# Shaping a minibinder against a Toprim domain protein

A methionine sits near the end of a target helix, just past a cluster of arginines, offering a greasy foothold amid charged neighbours. Our target is a Toprim domain-containing protein from Nitrososphaerota, and our binder is a helical protein of 79 residues.

Target sequence: MKEIVRYLNESCDEGAVILVEGVSDRKALLERGVKGKIITLHEFLRNFKTDIKGLKLITLLDLDREGENILRRIEEKYSTLLRLDNSARMRLRMTQRYKRGLRTIHQIFMPP

Starting binder: DHEELFRLIDEAARKRAAGDNEGFKAAVRRLVDFLRKNPQYTDEEIREVFYVLRQQAGNNPELRRFVERLERRLLAERR

In silico complex, binder last:
Amino acid sequence: MKEIVRYLNESCDEGAVILVEGVSDRKALLERGVKGKIITLHEFLRNFKTDIKGLKLITLLDLDREGENILRRIEEKYSTLLRLDNSARMRLRMTQRYKRGLRTIHQIFMPP
Amino acid sequence: DHEELFRLIDEAARKRAAGDNEGFKAAVRRLVDFLRKNPQYTDEEIREVFYVLRQQAGNNPELRRFVERLERRLLAERR
Repeated sequence: MKEIVRYLNESCDEGAVILVEGVSDRKALLERGVKGKIITLHEFLRNFKTDIKGLKLITLLDLDREGENILRRIEEKYSTLLRLDNSARMRLRMTQRYKRGLRTIHQIFMPP
Repeated sequence: DHEELFRLIDEAARKRAAGDNEGFKAAVRRLVDFLRKNPQYTDEEIREVFYVLRQQAGNNPELRRFVERLERRLLAERR
């Protein structure tokens, strides 16, 4: 978890934005030490403008079926407009919390 | 413990961001060698890693094809 938080913070220092599903997920990331810009899916869809071409977007949607479906739709719509980055999501799938069955971002990032 | 795996993925990303295409390819080769020596990684985990590497390659067709070829070779070796 500490290494994933470091990856997120370093990426955001370089201009990346983190996409999460909801406010509970943003709160959990902030409480775990993520300091970069975090937007919710609702905020992203409501406020998206094509003027942000080339923005690096770190995809941290929930790791359940619904989150996978949403991610696929994001990839279909935005992969030519944005630099989508699934690296943090991939790393979360290798954590003990994921292997024990936790699937939402706020659950995976909760303190012990 | 996946610290070495993540370090190798990060090295590839840094080489790509610096415009060092040969350095990117070398980092991907080291990642492949690591995965060969660590058979506990599943085919699905390998596919996830290579999806991330394709994202790093971006719209560079030579780098994307290089990543895709190495993925196919690695997965074929495991069958």

Every structure and binding effect here is computed, not measured, and may be mistaken.

That methionine is the target's Met94. Its helix also carries Met90, Arg91 and Arg93, and beyond lie Asn86 and the acidic Glu68 and Glu75. Each trial modifies the best design so far and is compared with it. Substituted residues always belong to the binder, and the partners they touch belong to the target.

## Phe6→Ala/Glu48→Ser/Val52→Tyr

Phe6 rests on Arg91 and Met94, Glu48 forms a salt bridge with Arg93, and Val52 sits against Asn86, Ser87 and Met90. Predicted binding is sharply reduced, and no reliable complex emerges. Lost packing, lost charge or crowding could each be responsible.

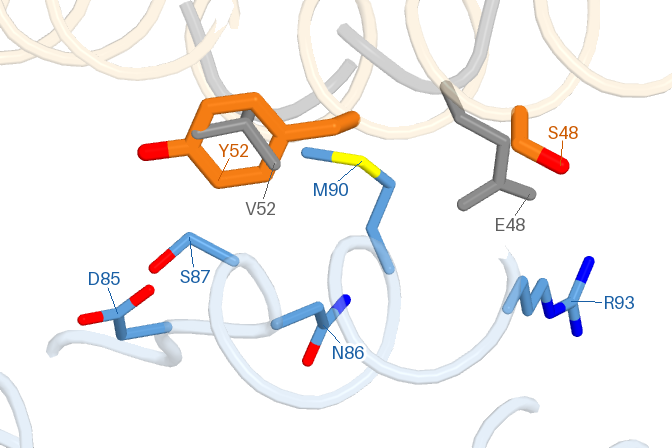
Val52→Tyr and Glu48→Ser near target Asn86, Met90 and Arg93, with old side chains gray, new ones orange and target residues blue. Each close-up shows one of several predicted models, with close polar atoms joined by dashes; the text counts only contacts that most of the models share.

## Val49→Ile

Valine, in the binder's third helix, only grazes Met90 and Met94. Predicted binding is improved, and we keep the substitution. Isoleucine settles against both methionines, so its extra carbon probably fills a small hydrophobic gap.

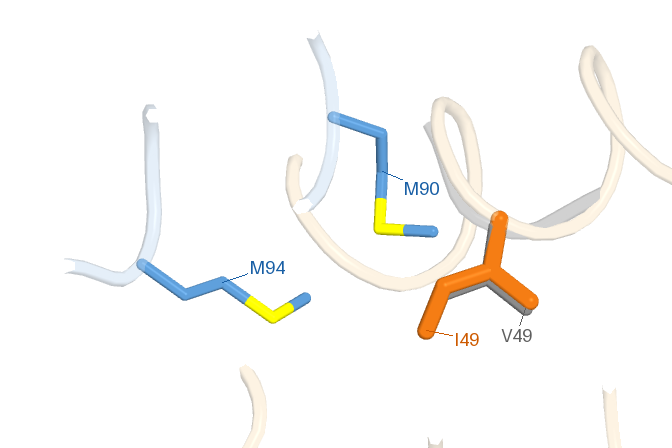
Val49→Ile beside target Met90 and Met94.

## Glu44→Gly/Glu45→Leu/Glu48→Asp

Glu44 has no lasting partner, Glu45 touches Met94 and pairs with Lys99, and Glu48 contacts Met90 and Arg93. Predicted binding is greatly reduced, with the binder's placement uncertain. Removing acids near the target's arginines may hurt, and glycine may loosen the helix.

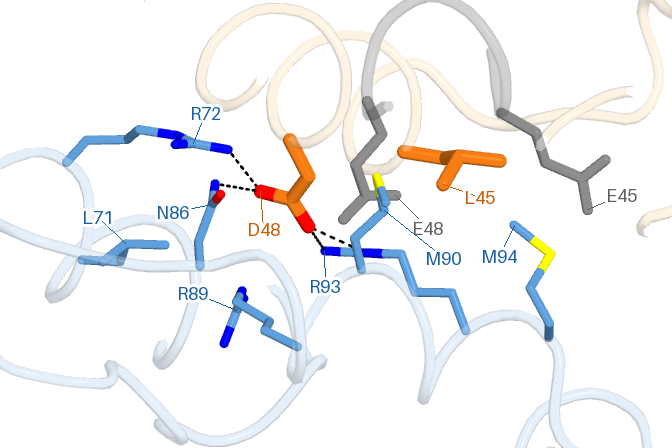
Glu48→Asp and Glu45→Leu near target Met90, Arg93 and Met94.

## Ile9→Asp/Gln55→Arg

Ile9 brushes Ser87, Met90 and Arg91, while Gln55 hydrogen-bonds to Asn86 and the backbone of Leu84. Here predicted binding is much reduced. Asp9 gains a hydrogen bond to Ser87 and a salt bridge to Arg91, but Arg55 merely skims the surface. Losing glutamine's bonds, or partly burying an acid, may outweigh those gains.

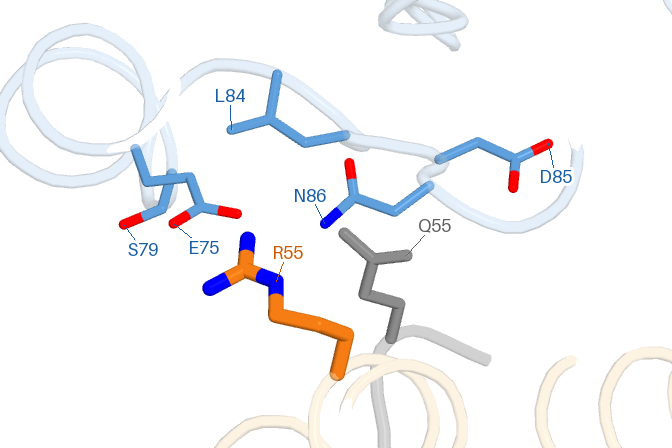
Gln55→Arg near target Glu75, Leu84 and Asn86.

## Leu5→Ile/Phe6→Trp/Val52→Ile

Leu5 and Phe6 lie on Met94, Phe6 also meets Arg91, and Val52 covers Asn86, Ser87 and Met90. These conservative changes leave predicted binding heavily reduced, without a dependable docking. Perhaps the surface cannot accommodate the altered shapes.

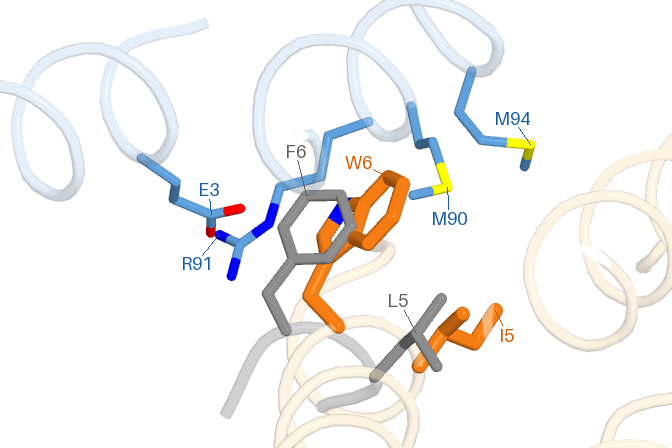
Phe6→Trp and Leu5→Ile near target Arg91 and Met94.

## Tyr41→Trp/Glu44→Pro/Tyr51→Arg

Tyr41 reaches Met94 from a loop, Glu44 is unpaired, and Tyr51 hydrogen-bonds to Glu75 and leans on Asn86. Predicted binding is steeply reduced. Trp41 still touches Met94, and Arg51 bridges to Glu68 and Glu75, though it approaches Arg72 and Arg89. The binder's Glu48 loses its salt bridge and its Gln55 loses hydrogen bonds, possibly because proline disturbs their helix.

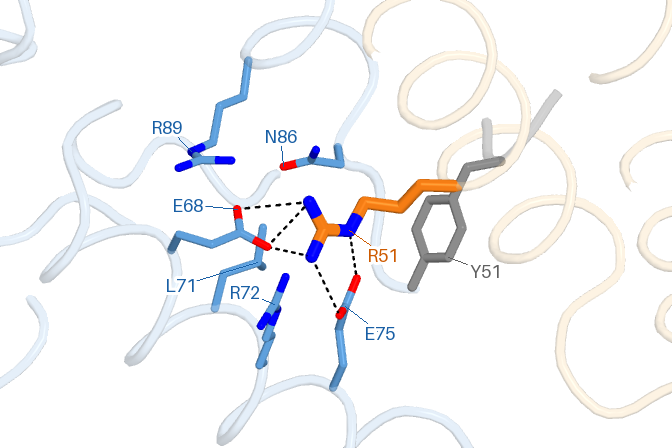
Tyr51→Arg among target Glu68, Arg72, Glu75 and Arg89.

## Glu45→Ser/Tyr51→Arg/Asn59→Gln

Glu45 contacts Met94 and Lys99, Tyr51 contacts Glu75 and Asn86, and Asn59 has no regular partner. This time predicted binding is improved, and all three substitutions carry forward.

Arg51 pairs with Glu68 and Glu75 and lies along Leu71 and Asn86. Ser45 just reaches Met94, Gln59 brushes Ser79 and Thr80, and the binder's Gln55 trades some hydrogen bonds for one to Glu75. Matching the acidic patch is a plausible explanation, although arginine is never tested alone. Its earlier setback evidently depends on its companions.

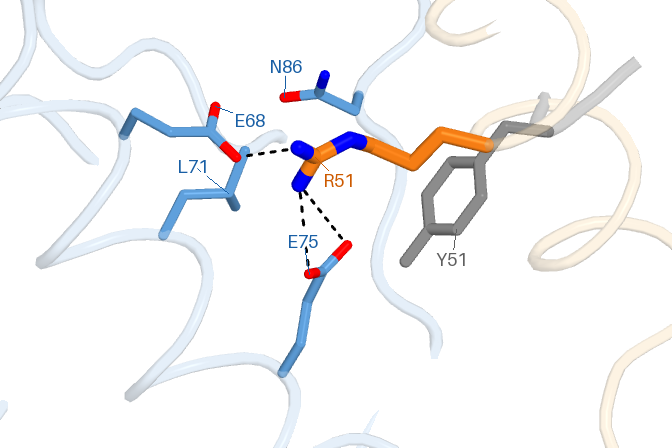
Tyr51→Arg with target Glu68, Leu71, Glu75 and Asn86.

## Tyr41→Lys

Tyr41 lies against Met94. With this single substitution, predicted binding is drastically reduced and the binder finds no convincing position. Lysine is probably a poor replacement for a ring that covers the methionine and may also support the binder's loop.

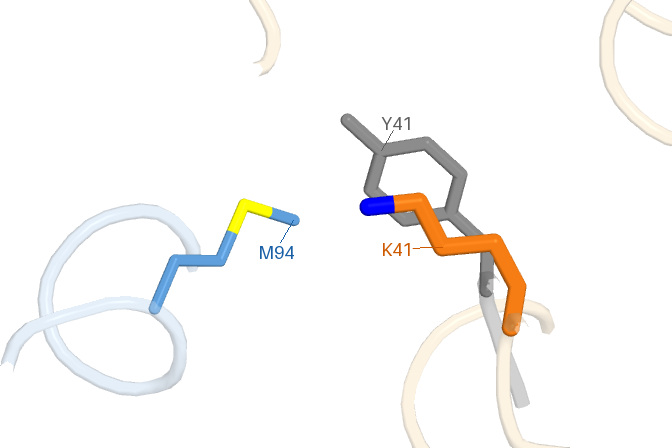
Tyr41→Lys beside target Met94.

## Phe6→Tyr/Arg51→Ser/Gln59→Asn

Phe6 covers Arg91 and Met94, Arg51 holds Glu68 and Glu75, and Gln59 grazes Ser79 and Thr80. Predicted binding is reduced by a wide margin. Tyr6 keeps its partners and adds Met90, whereas Ser51 and Asn59 hold nothing consistently. The missing salt bridges are the likeliest cost.

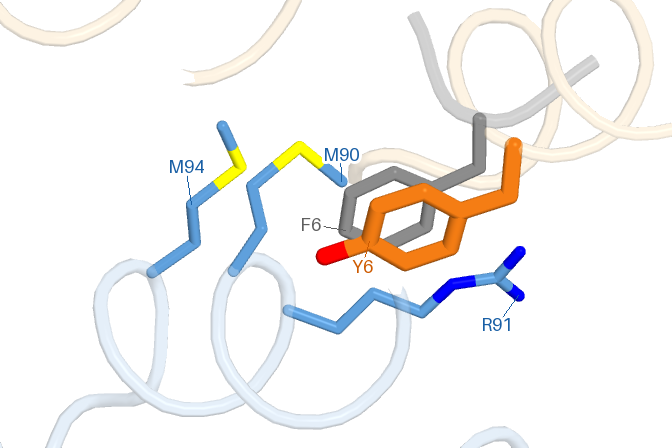
Phe6→Tyr near target Met90, Arg91 and Met94.

## Glu48→Ser/Val52→Thr

Glu48 lies on Arg93, close to the like-charged Glu68, and Val52 contacts Asn86, Ser87 and Met90. Predicted binding is strongly reduced. Ser48 touches Met90 instead of Arg93, while Thr52 hydrogen-bonds to Asn86 but leaves Met90. A new polar bond apparently cannot repay the lost charge and hydrophobic contact.

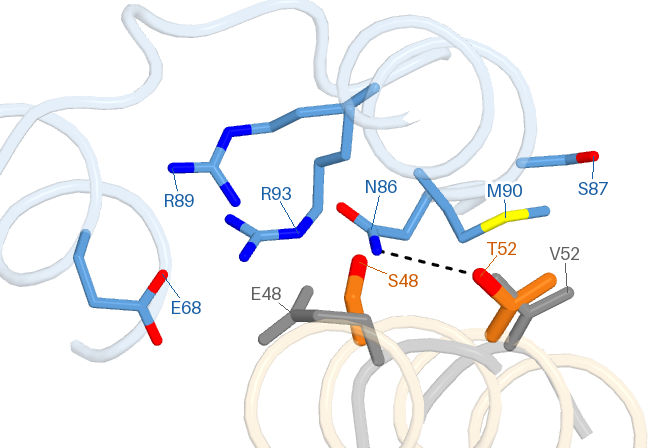
Glu48→Ser and Val52→Thr near target Asn86, Met90 and Arg93.

## Tyr41→Phe/Glu48→Lys

Tyr41 touches Met94, and Glu48 sits between Glu68 and Arg93. Predicted binding is severely reduced, and no trustworthy arrangement appears. Lysine might suit Glu68, but nearby arginines could repel it. The missing tyrosine hydroxyl may matter too.

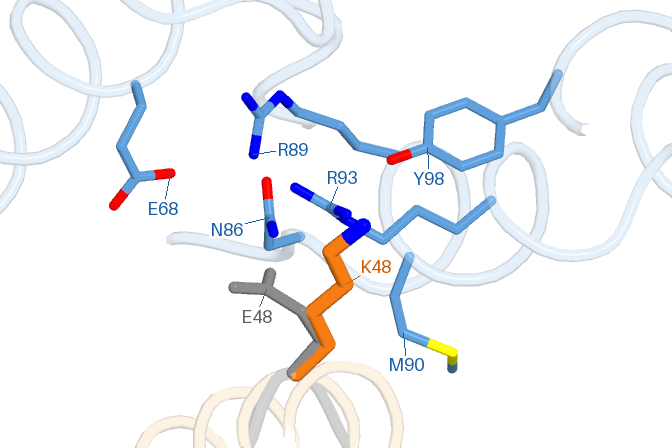
Glu48→Lys, laid onto the earlier design's pose, near target Glu68, Arg89 and Arg93.

## Ser45→Asp/Glu48→Trp/Gln59→Asn

Ser45 grazes Met94, Glu48 rests on Arg93, and Gln59 skims Ser79 and Thr80. The result is greatly reduced predicted binding. Asp45 meets Met94, Trp48 spreads from Asn86 to Arg93, and Asn59 loses contact. The binder's Ile49 comes off Met90 and its Arg51 off Leu71, suggesting that the large ring displaces its neighbours.

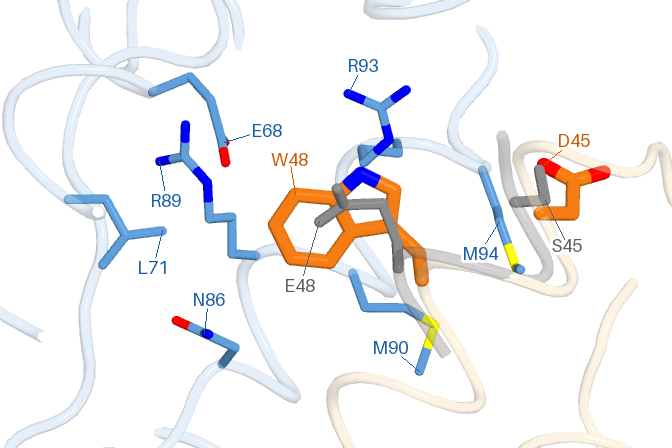
Glu48→Trp and Ser45→Asp near target Arg89, Met90, Arg93 and Met94.

## Phe6→Gln

Phe6, in the first helix, lies across Arg91 and Met94. Predicted binding is sharply reduced, leaving no credible complex. A flexible amide probably cannot replace a flat ring against methionine and the arginine's carbon chain.

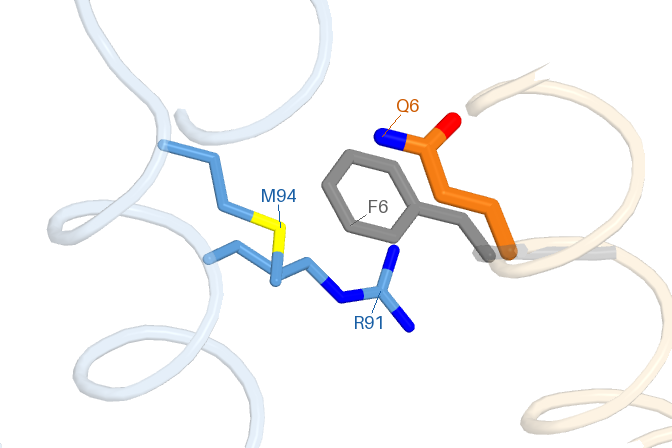
Phe6→Gln, laid onto the earlier design's pose, beside target Arg91 and Met94.

## Glu48→Tyr

Again we start from glutamate touching Arg93 and close to Glu68. Predicted binding is far reduced. Yet tyrosine hydrogen-bonds to Glu68 and Arg89 and contacts Met90 and Arg93, so the contacts do not explain the loss. Negative charge near the arginines may matter more than added surface.

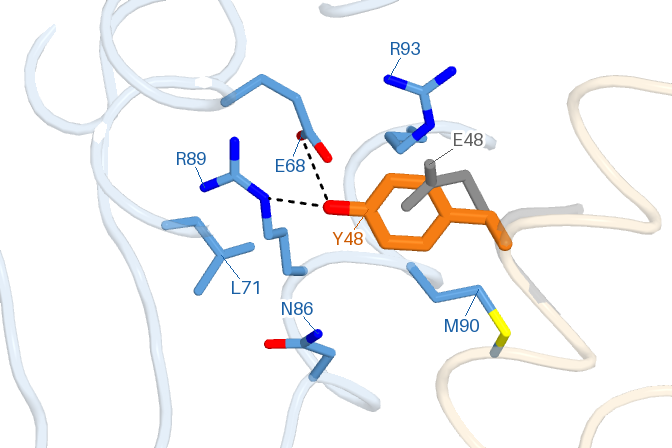
Glu48→Tyr among target Glu68, Arg89, Met90 and Arg93.

## His2→Val/Asp10→Gln/Ile49→Leu

His2 touches Met94, Asp10 pairs with Arg91, and Ile49 rests on Met90. Predicted binding is heavily reduced, with no settled placement. Glutamine cannot preserve the salt bridge, though either reshaped side chain could also contribute.

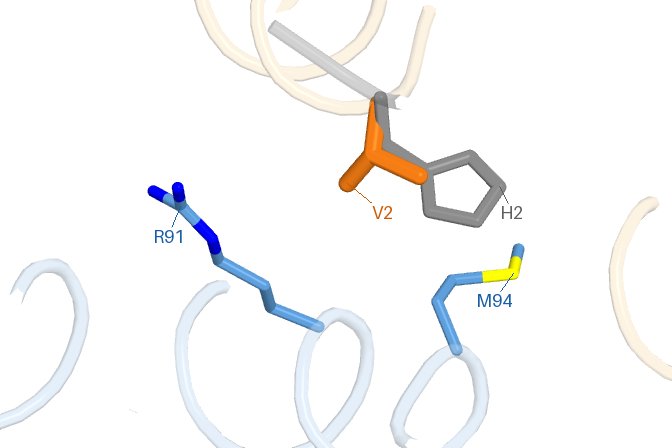
His2→Val near target Arg91 and Met94.

## His2→Met/Gln55→Tyr

His2 lies on Met94, while Gln55 follows the strand at Leu84 and Asp85, hydrogen-bonding to Glu75 and the Asn86 backbone. Predicted binding is much reduced, and the docking is unreliable. A rigid ring probably cannot reproduce glutamine's bonds, but the histidine change is not cleared.

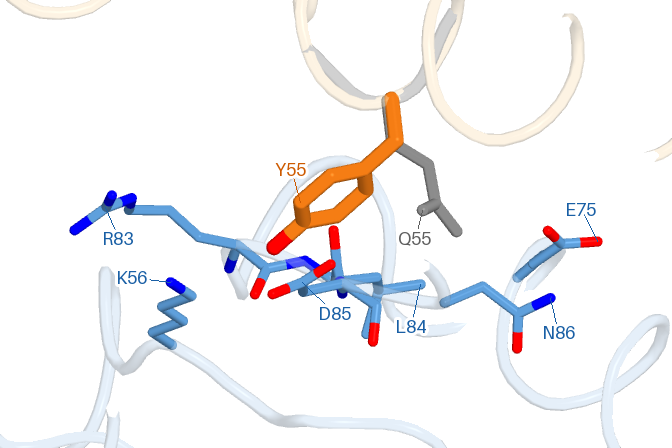
Gln55→Tyr, laid onto the earlier design's pose, near target Glu75, Leu84, Asp85 and Asn86.

## Phe6→Tyr/Ser45→Asp

Phe6 contacts Arg91 and Met94, and Ser45 only brushes Met94. Predicted binding is improved, so both substitutions stay. Tyr6 lies against Glu3 and Arg91, and Asp45 touches Met94 while forming a salt bridge with Arg93. Keeping a ring and adding an acid seems to suit this basic helix. Neither earns sole credit, and both appear earlier in poorer designs that also alter Arg51 or Glu48.

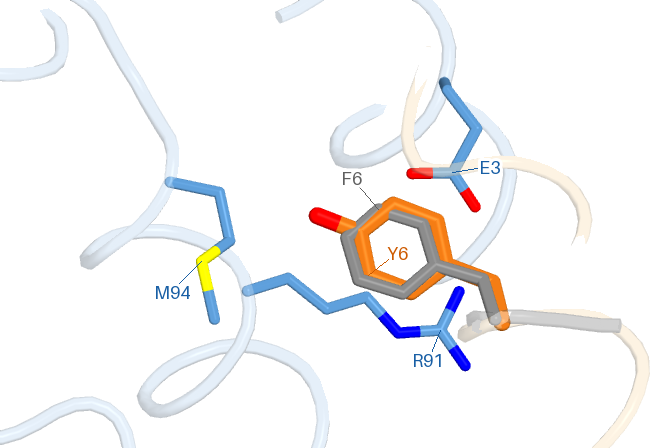
Phe6→Tyr near target Glu3, Arg91 and Met94.

## Leu5→Trp/Ile49→Leu

Leu5 has slight contact with Met94, and Ile49 sits on Met90. Predicted binding is steeply reduced, and no believable complex forms. Tryptophan may be too bulky, or leucine's different branching may fit the methionine poorly.

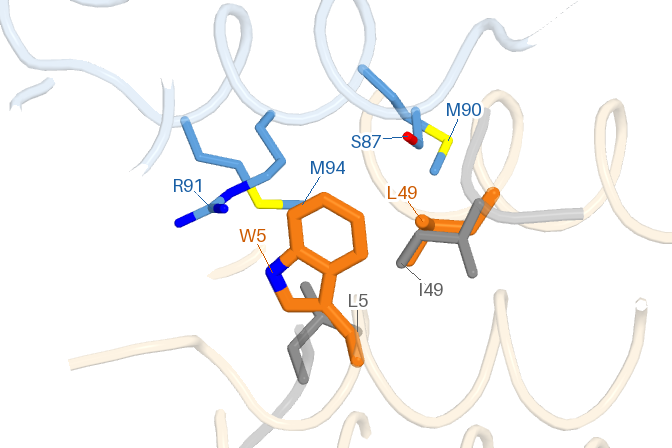
Leu5→Trp and Ile49→Leu near target Met90 and Met94.

## What this target wants

The best design overall carries Phe6→Tyr/Glu45→Asp/Val49→Ile/Tyr51→Arg/Asn59→Gln. Its predicted binding is greatly improved over the start, and its interface is modelled with confidence.

Final binder: DHEELYRLIDEAARKRAAGDNEGFKAAVRRLVDFLRKNPQYTDEDIREIFRVLRQQAGQNPELRRFVERLERRLLAERR

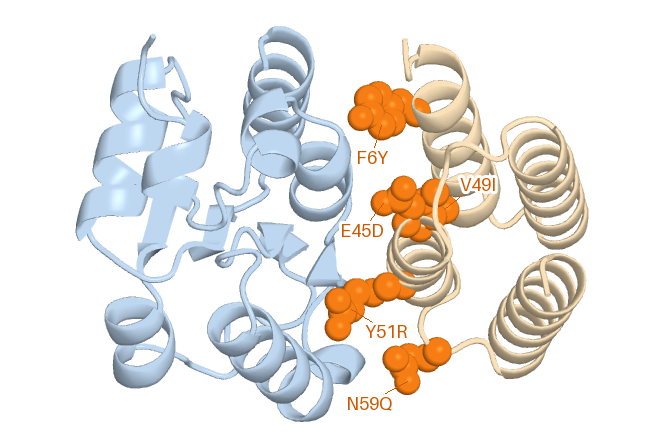
The final complex, with the target pale blue, the binder pale orange and side chains that differ from the start as orange spheres.

The predictions favor close-fitting cover for the target's methionines: binder Ile49 and Val52 on Met90, and Tyr41 and His2 on Met94. Binder position 6 does best with phenylalanine or tyrosine against Arg91.

Around that core, they favor complementary charge. The binder's Asp10 meets Arg91, its Glu44 and Asp45 meet Arg93, its Glu48 meets Arg89, and its Arg51 spans Glu68 and Glu75. At the edge, binder Gln55 and Gln59 hydrogen-bond to the target's backbone at Asn86 and Ser79.

They disfavor lysine at binder position 41, glutamine at 6 and tyrosine at 48, each tested alone. With less certainty, they argue against any other replacement of Glu48, Val52 or Gln55, against tryptophan at the interface, and against glycine or proline in the third helix. On this surface, extra contacts help the predictions only when shape and charge also fit.